Interviewer: What is the target, and what sort of site does it offer?

Designer: It is a DUF2442 domain-containing protein from Prolixibacteraceae, and our sequence may be just one domain of it. The site is made largely of loops, with contributions from helices and strands, and it mixes nonpolar side chains with polar and acidic ones.

Interviewer: The target sequence is: MKIVEEPIVDYQIKIAVTGTVILDNYKLQITFNDETKTIVDFESFLKNSQHPAIKKYLDKTNFRNFEIVDGNINWNDYDMIFPVEDLKKGQIS

The starting design, a 63-residue minibinder, is: SEEEAERELDSMSDEEIRELLREFPSVYEYAGYGSPDEVDVEEIRRRLREVLIRKIAFKLRRQ

This is the structural model for those sequences.
């Protein structure tokens, strides 16, 4: 039995982050407005970055200091932010 | 508002997009580019529209 629900959520519903749980290292479990949950690992993106403005988030105090704003995870006034669709896929790097 | 930011984004030239990206290295690095000058702007508009809208909305709110 296949259930094809929520089709109306179509017009590119703005998938939104509604919650996060900080896991170990650079992982976050992210909950979205459709109640799905995804674990996203930011380690590779952070370690592969060539910009000090991004590499500072390898300091876990900086990495953990974020807020949920406008349905996304926002570090320091959009200093670091990722497309919510990519967070939902778990594909940051 | 977000609606205003969408309109602003849709009116921006490729060069205006590149200037916006200079303020946000995480955005173009995430897309796989080393600098905003290397960016395929059409790809950025398509892949990162949401992020650009939010950054523009944030900038509009500060004014």
């Amino acid at each position: 039995m296949k259930i094809v629900e929520e089709p109306i959520v179509d017009y590119q519903i703005k998938i939104a982050v509604t919650g996060t749980v900080i896991l170990d290292n650079y992982k976050l479990q992210i909950t979205f407005n459709d109640e799905t949950k995804t674990i996203v690992d930011f380690e590779s993106f952070l370690k592969n970055s060539q910009h000090p403005a991004i590499k500072k988030y390898l300091d876990k105090t900086n990495f953990r200091n974020f807020e949920i704003v406008d349905g996304n995870i926002n570090w320091n006034d959009y200093d670091m932010i990722f497309p919510v669709e990519d967070l939902k896929k778990g594909q940051i790097s | 508002s977000e609606e205003e930011a969408e309109r602003e984004l849709d009116s921006m030239s490729d060069e205006e997009i590149r200037e916006l990206l200079r303020e946000f290295p995480s955005v173009y690095e995430y897309a796989g580019y080393g600098s905003p000058d290397e960016v395929d702007v059409e790809e950025i508009r398509r892949r990162l529209r949401e992020v650009l809208i939010r950054k523009i909305a944030f900038k509009l709110r500060r004014q």

How do the two fit together?

Designer: The binder's third helix lies by the target's H51 and a nonpolar patch that includes F45, I54, M80 and F82. Its fourth helix runs past the target's P83, V84, D70, D77 and Y78. All structures and outcomes here are model predictions, so experiments could give different answers. Each trial edits the binder and is compared with the parent sequence, meaning the best design so far.

Interviewer: The first trial is E2R. Does it reduce binding to the target?

Designer: No, predicted binding holds. E2, in the binder's first helix, has no stable contact with the target. Arginine reaches the target's K14, but that puts positive charges side by side, which may offset any benefit of touching. The parent sequence stays.

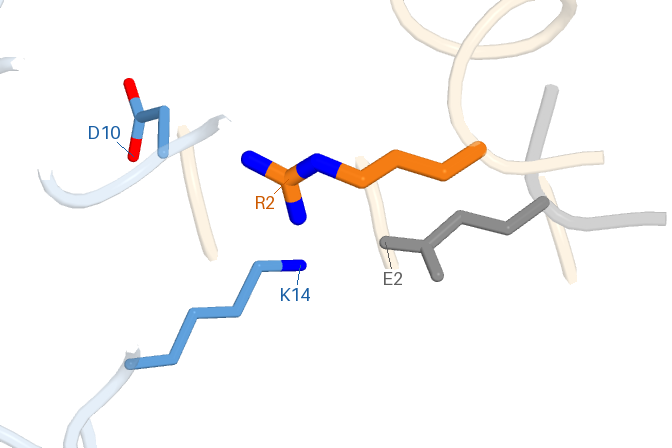
E2R near the target's D10 and K14, with the old side chain in gray, the new one in orange and target residues in blue. In every panel, a dashed line is a polar contact in that particular model; a bond that most other predictions lack is treated as absent in the text.

Interviewer: If R45K were the only difference from the parent sequence, would binding remain the same?

Designer: Yes, it is predicted to stay about the same. Position 45 is in the binder's fourth helix, and neither arginine nor lysine there keeps up a contact with the target. The edit also preserves the charge, so there is little for the target to sense. It is not kept.

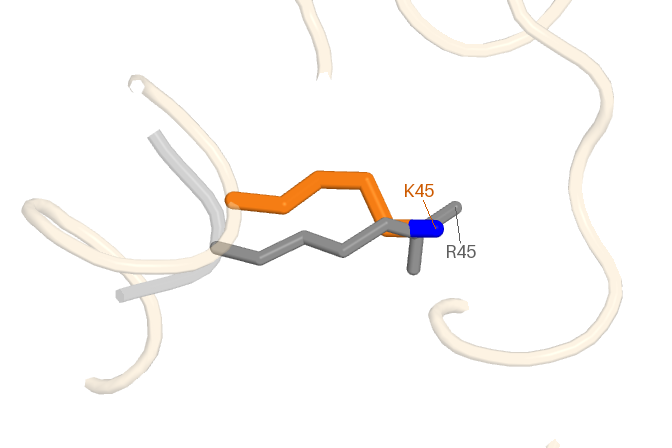
R45K, with no target residue close enough to be drawn.

Interviewer: How does a variant with E2D and E50G compare with the parent sequence in affinity?

Designer: It matches it closely in the predictions. Position 2 stays off the target either way. E50, in the fourth helix, touches the target's V84 and hydrogen-bonds to its backbone, and glycine gives up both. That suggests these contacts are dispensable, at least alongside E2D. Neither edit carries forward.

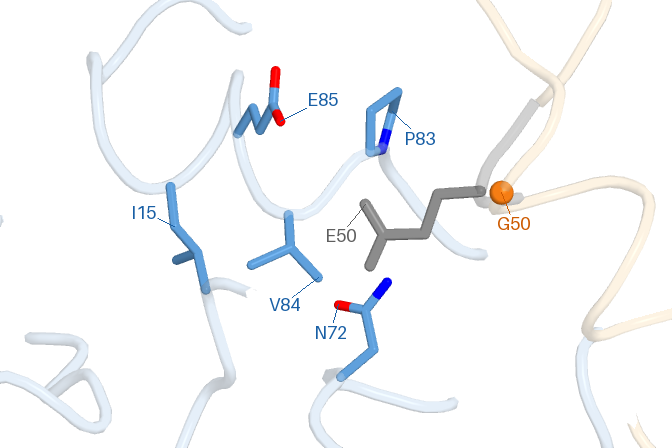
E50G beside the target's N72, P83, V84 and E85.

Interviewer: Does the variant with E6D and Y30R outperform the parent sequence?

Designer: No, it is predicted to do far worse, and no reliable bound arrangement emerges. E6, in the first helix, has no lasting target contact in the parent sequence. Y30, in the third, nestles among the target's F45, F82, P83, D86 and I92, hydrogen-bonding to D86 and the backbone of Q91. Putting a flexible, charged side chain into that largely nonpolar spot is the likelier cause, but the edits come together, so that is an inference. Both are dropped.

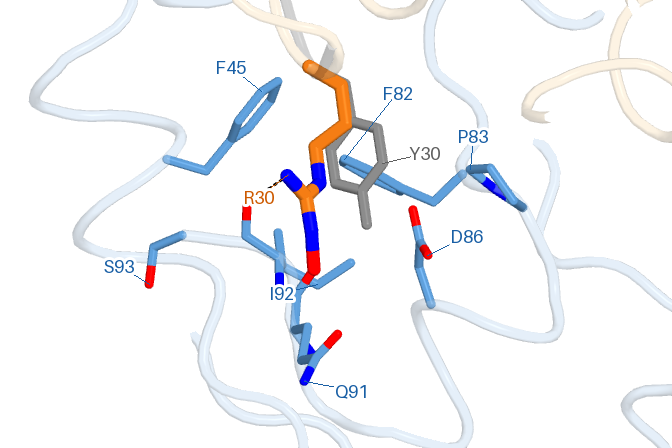
Y30R among the target's F45, F82, P83, D86, Q91 and I92.

Interviewer: Does E29K strengthen binding?

Designer: No, modelled binding stays about the same. E29, in the third helix, hydrogen-bonds to the target's S49, H51 and Q50 backbone. Lysine instead lies against the target's H51 and I54, and the binder's Y28 loses its hydrogen bond to H51. Since even a charge reversal is tolerated, those bonds seem to add little, perhaps because water competes for them. The parent sequence keeps E29.

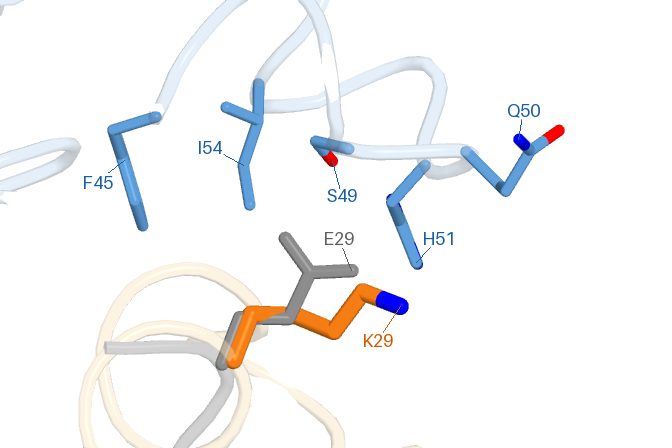
E29K near the target's S49, Q50, H51 and I54.

Interviewer: Does S26F reduce binding?

Designer: No, it increases predicted binding. S26, in the third helix, touches the target's I54 and M80 and hydrogen-bonds to the backbone of D79. Phenylalanine gives up that bond but extends the contact to the target's F45, I81 and F82. The binder's V51 and R54 also meet the target's I81. The ring probably shields nonpolar surface that serine is too small to cover. S26F enters the parent sequence.

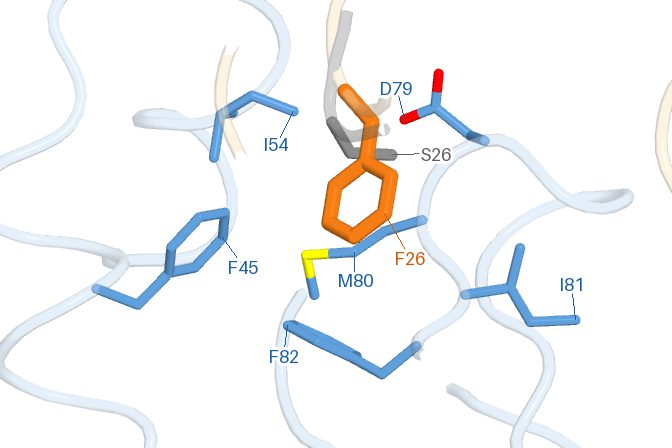
S26F beside the target's F45, I54, M80, I81 and F82.

Interviewer: If F26Y were the only difference from that parent sequence, would binding remain the same?

Designer: No, it is predicted to decrease. Tyrosine still touches the target's I54 and forms a hydrogen bond to the backbone of I81, but it loses the contacts with F45, M80 and F82. The binder's F58 also comes away from the target's Y78. A hydroxyl is costly to bury without a partner, and satisfying this one may draw the ring out of its nonpolar seat. F26 stays.

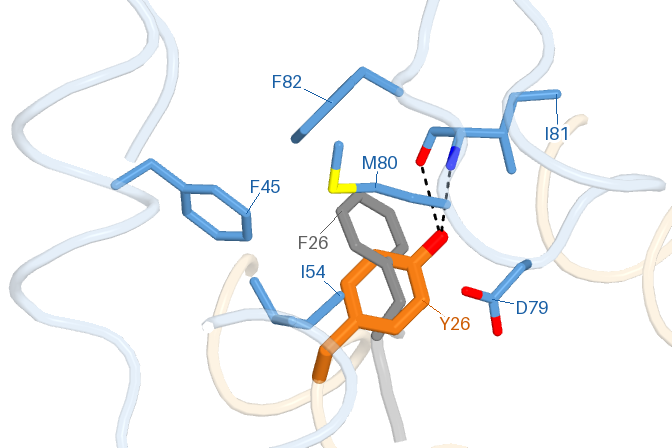
F26Y beside the target's F45, I54, M80, I81 and F82.

Interviewer: How does F26I compare with the parent sequence?

Designer: Its predicted affinity is a close match. Isoleucine keeps the contacts with the target's F45, I54, M80 and F82, missing only I81. Taking serine and tyrosine into account, I infer that this spot wants nonpolar bulk and can do without an aromatic ring. With no gain, phenylalanine remains.

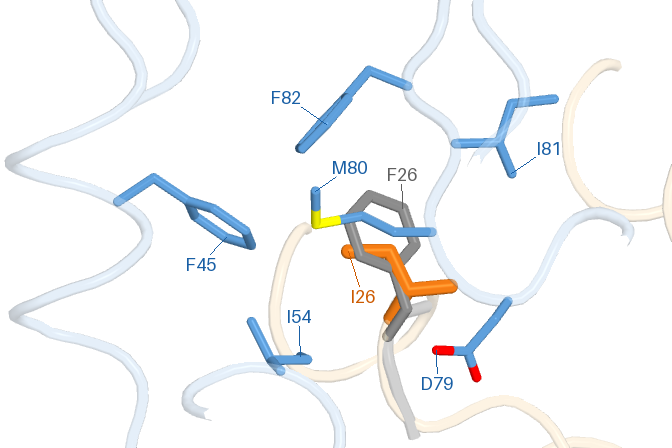
F26I against the target's F45, I54, M80 and F82.

Interviewer: Does the R54K variant outperform the parent sequence?

Designer: No, they are predicted to perform alike. The binder's R54, in the fourth helix, touches the target's D70, Y78 and I81 and hydrogen-bonds to the D70 backbone, while sitting near the like-charged K14. Lysine keeps that bond and the contacts with Y78 and I81, and is no longer close to K14. It seems to do much the same job, and the edit is not kept.

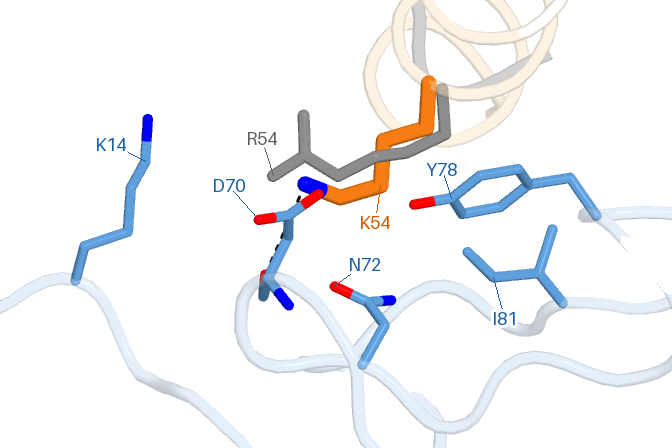
R54K near the target's K14, D70, Y78 and I81.

Interviewer: Do R54Q and K55V together strengthen binding?

Designer: No, computed binding is about level. Glutamine still meets the target's Y78 and I81, and hydrogen-bonds to N72 in place of the D70 backbone. Next along the helix, valine touches the target's Y78, as lysine does. Removing both positive charges has little net effect, though one edit could be masking the other. Neither carries forward.

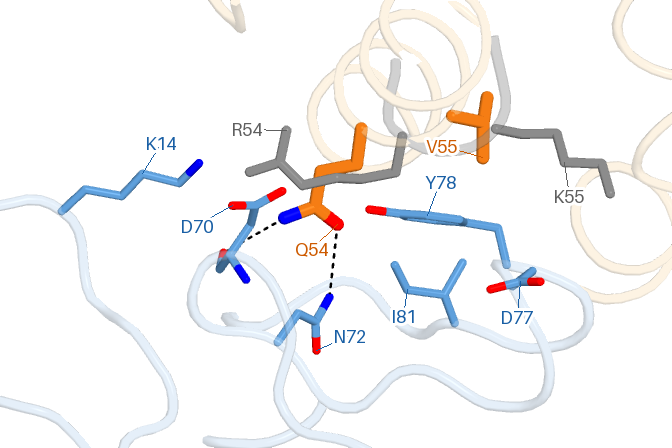
R54Q and K55V near the target's D70, N72, Y78 and I81.

Interviewer: Do E29D and Y30L reduce binding?

Designer: Yes, they reduce it in the predictions. The shorter aspartate still touches the target's H51 but loses the hydrogen bonds to S49 and the Q50 backbone. Leucine keeps the target's F82 and P83, but no longer reaches F45 or I92 and cannot make tyrosine's bonds to D86 and Q91. Because position 29 tolerates lysine, I suspect the loss of Y30, although this trial cannot separate the edits. Both are set aside.

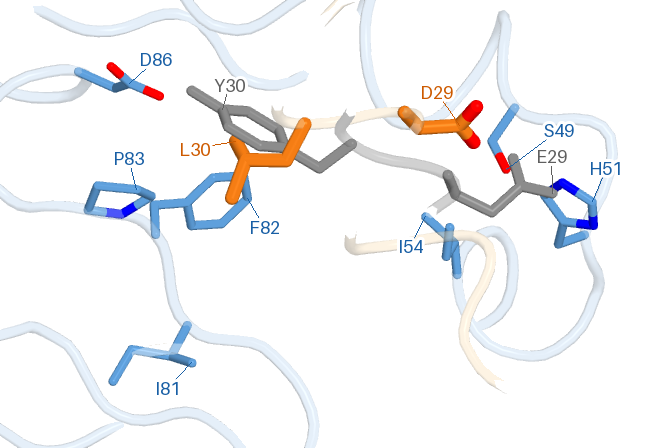
Y30L and E29D near the target's S49, H51, F82, P83 and D86.

Interviewer: If E29I were the only difference, would binding remain the same?

Designer: Yes, it is expected to be much the same. Isoleucine gives up glutamate's hydrogen bonds and rests against the target's H51 and I54, as lysine does. This position appears to accept quite different chemistry without rewarding it. The parent sequence is unchanged.

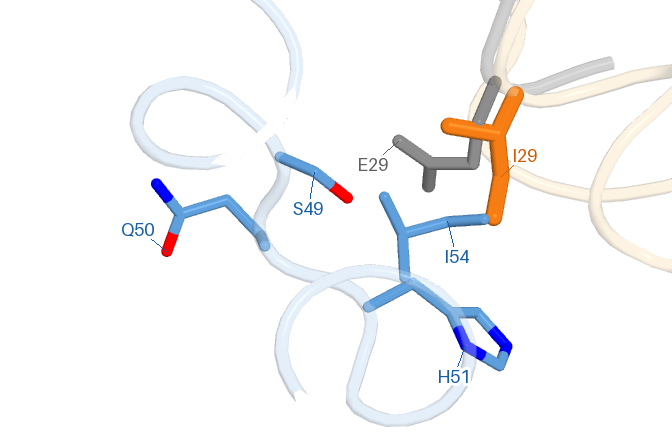
E29I near the target's S49, Q50, H51 and I54.

Interviewer: How does K55I compare with the parent sequence in affinity?

Designer: It outperforms it in the predictions. Lysine and isoleucine both touch the target's Y78, and elsewhere the binder's Y30 loses contact with the target's I92, and its R54 with I81, so the contacts alone do not explain the gain. An uncharged side chain may sit better against the Y78 ring. Yet valine brings no gain when paired with R54Q, so size or context may matter too. K55I joins S26F in the parent sequence.

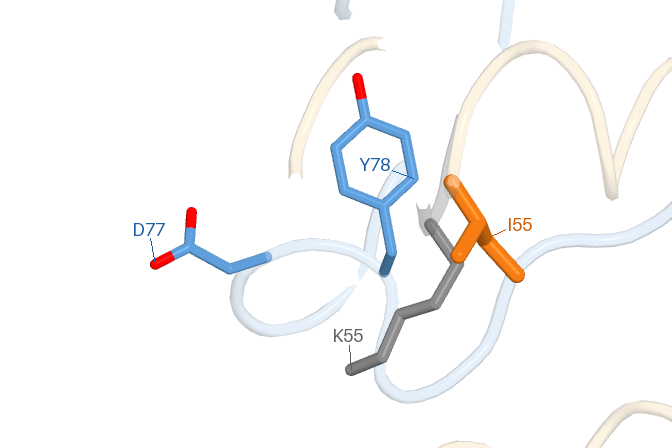
K55I beside the target's D77 and Y78.

Interviewer: Does the F58I variant outperform that parent sequence?

Designer: No, it is predicted to underperform. F58, a helical turn beyond I55, lies against the target's D77 and Y78. Isoleucine keeps only Y78, and the binder's I55 loses its own contact with that residue. A broad, flat ring probably covers this loop better than a shorter, branched side chain. F58 stays.

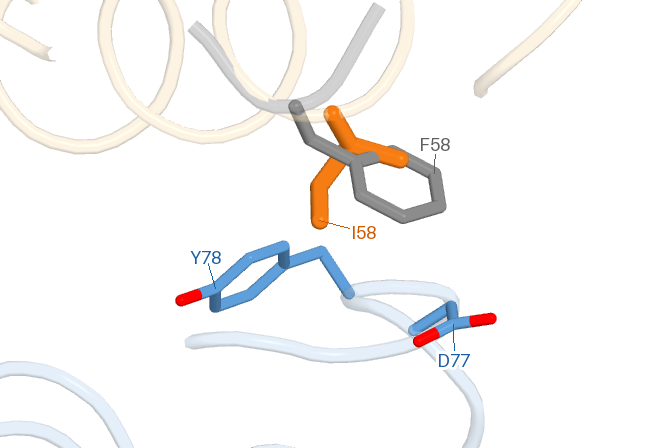
F58I beside the target's D77 and Y78.

Interviewer: Does R54D strengthen binding?

Designer: No, predicted binding stays about the same. Aspartate loses arginine's contact and backbone hydrogen bond with the target's D70, but it also removes the like-charge pairing with K14 and still touches Y78. Those effects may cancel, or each may be small. As with lysine and glutamine, the position appears permissive. Arginine remains.

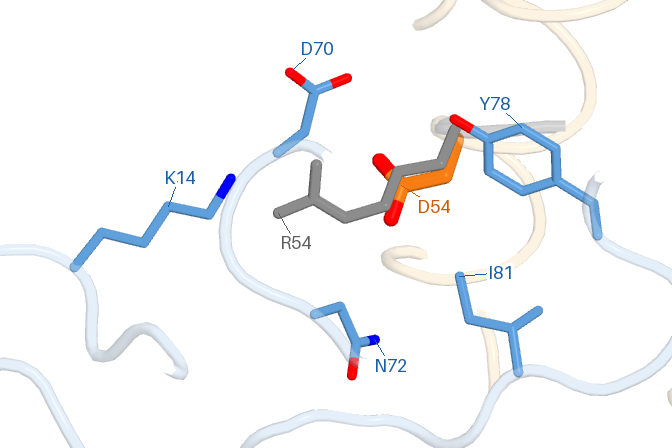
R54D near the target's K14, D70 and Y78.

Interviewer: Does E29Q reduce binding?

Designer: No, modelled binding holds. In this parent sequence, E29 hydrogen-bonds to the target's S49 and touches H51 and I54. Glutamine keeps only the H51 contact, which again suggests that neither the charge nor the hydrogen bond is essential. The edit is not kept.

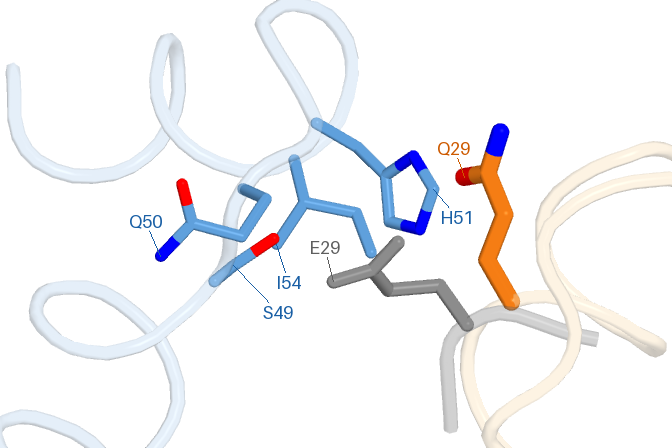
E29Q near the target's S49, H51 and I54.

Interviewer: If V51I and A57G were the only differences, would binding remain the same?

Designer: No, it is predicted to increase. Both sit in the binder's fourth helix. Isoleucine meets the target's I81 and P83 just as valine does, while position 57 makes no lasting target contact with either side chain. Elsewhere, the binder's Y30 regains the target's I92 and its E50 hydrogen-bonds to N72. Its R54 is no longer near K14, and its L48 leaves P83. Isoleucine's extra carbon may fill the space more snugly, or glycine may let the helix adjust, but neither edit can be credited alone. Both enter the parent sequence.

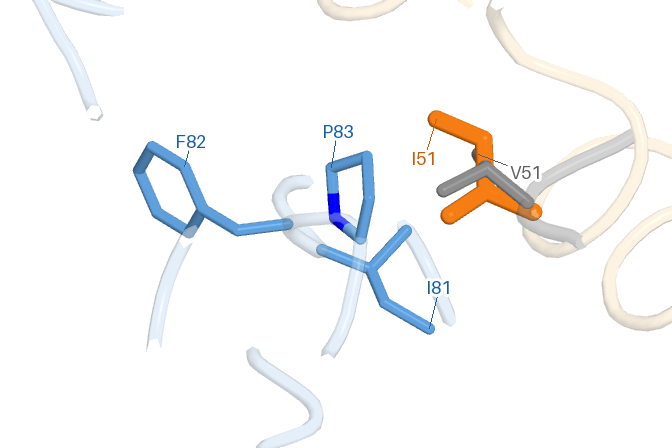
V51I beside the target's I81, F82 and P83.

Interviewer: How does F58Q compare with the parent sequence?

Designer: Its predicted affinity falls short. Glutamine still touches the target's Y78 and forms a hydrogen bond to D77, and the binder's R62 gains a salt bridge to D77 as well, while its Y30 loses the target's I92. The new polar interactions apparently cannot make up for the ring. Together with the isoleucine result, this suggests a preference for broad aromatic contact here. F58 is retained.

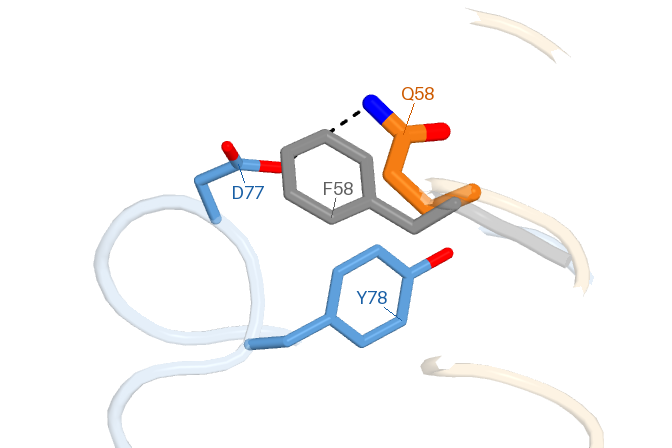
F58Q beside the target's D77 and Y78.

Interviewer: Which design is best overall?

Designer: The one carrying S26F, V51I, K55I and A57G. It is predicted to bind far better than the starting design, and its modelled interface is confident. Its sequence is: SEEEAERELDSMSDEEIRELLREFPFVYEYAGYGSPDEVDVEEIRRRLREILIRIIGFKLRRQ

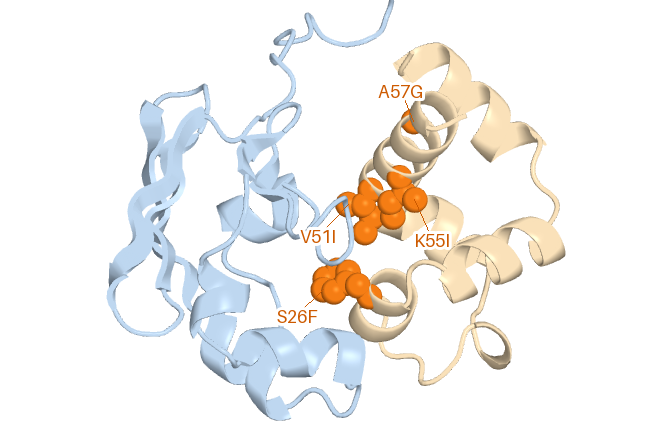
The whole final complex, with the target in pale blue, the binder in pale orange and side chains that differ from the start as orange spheres.

Interviewer: What does this target want from a binder?

Designer: The predictions favor close nonpolar contact from the third and fourth helices. Binder position 26 needs a bulky, nonpolar side chain, phenylalanine or isoleucine, against the target's F45, I54, M80 and F82. Position 30 is best left as tyrosine, which combines contact with that patch and hydrogen bonds to the target's D86 and Q91, though the evidence comes only from paired edits. At the target's Y78, the predictions favor isoleucine at binder position 55 and phenylalanine at 58. Isoleucine at 51, against the target's I81 and P83, is supported only together with glycine at 57.

Binder positions 29 and 54 touch the target but tolerate varied side chains, even reversed charges, and the edits at 2 and 45 make little predicted difference. The things to avoid are serine or tyrosine at 26, isoleucine or glutamine at 58, and probably arginine or leucine at 30. Above all, the predictions argue against trading well-fitted nonpolar contact for an extra hydrogen bond.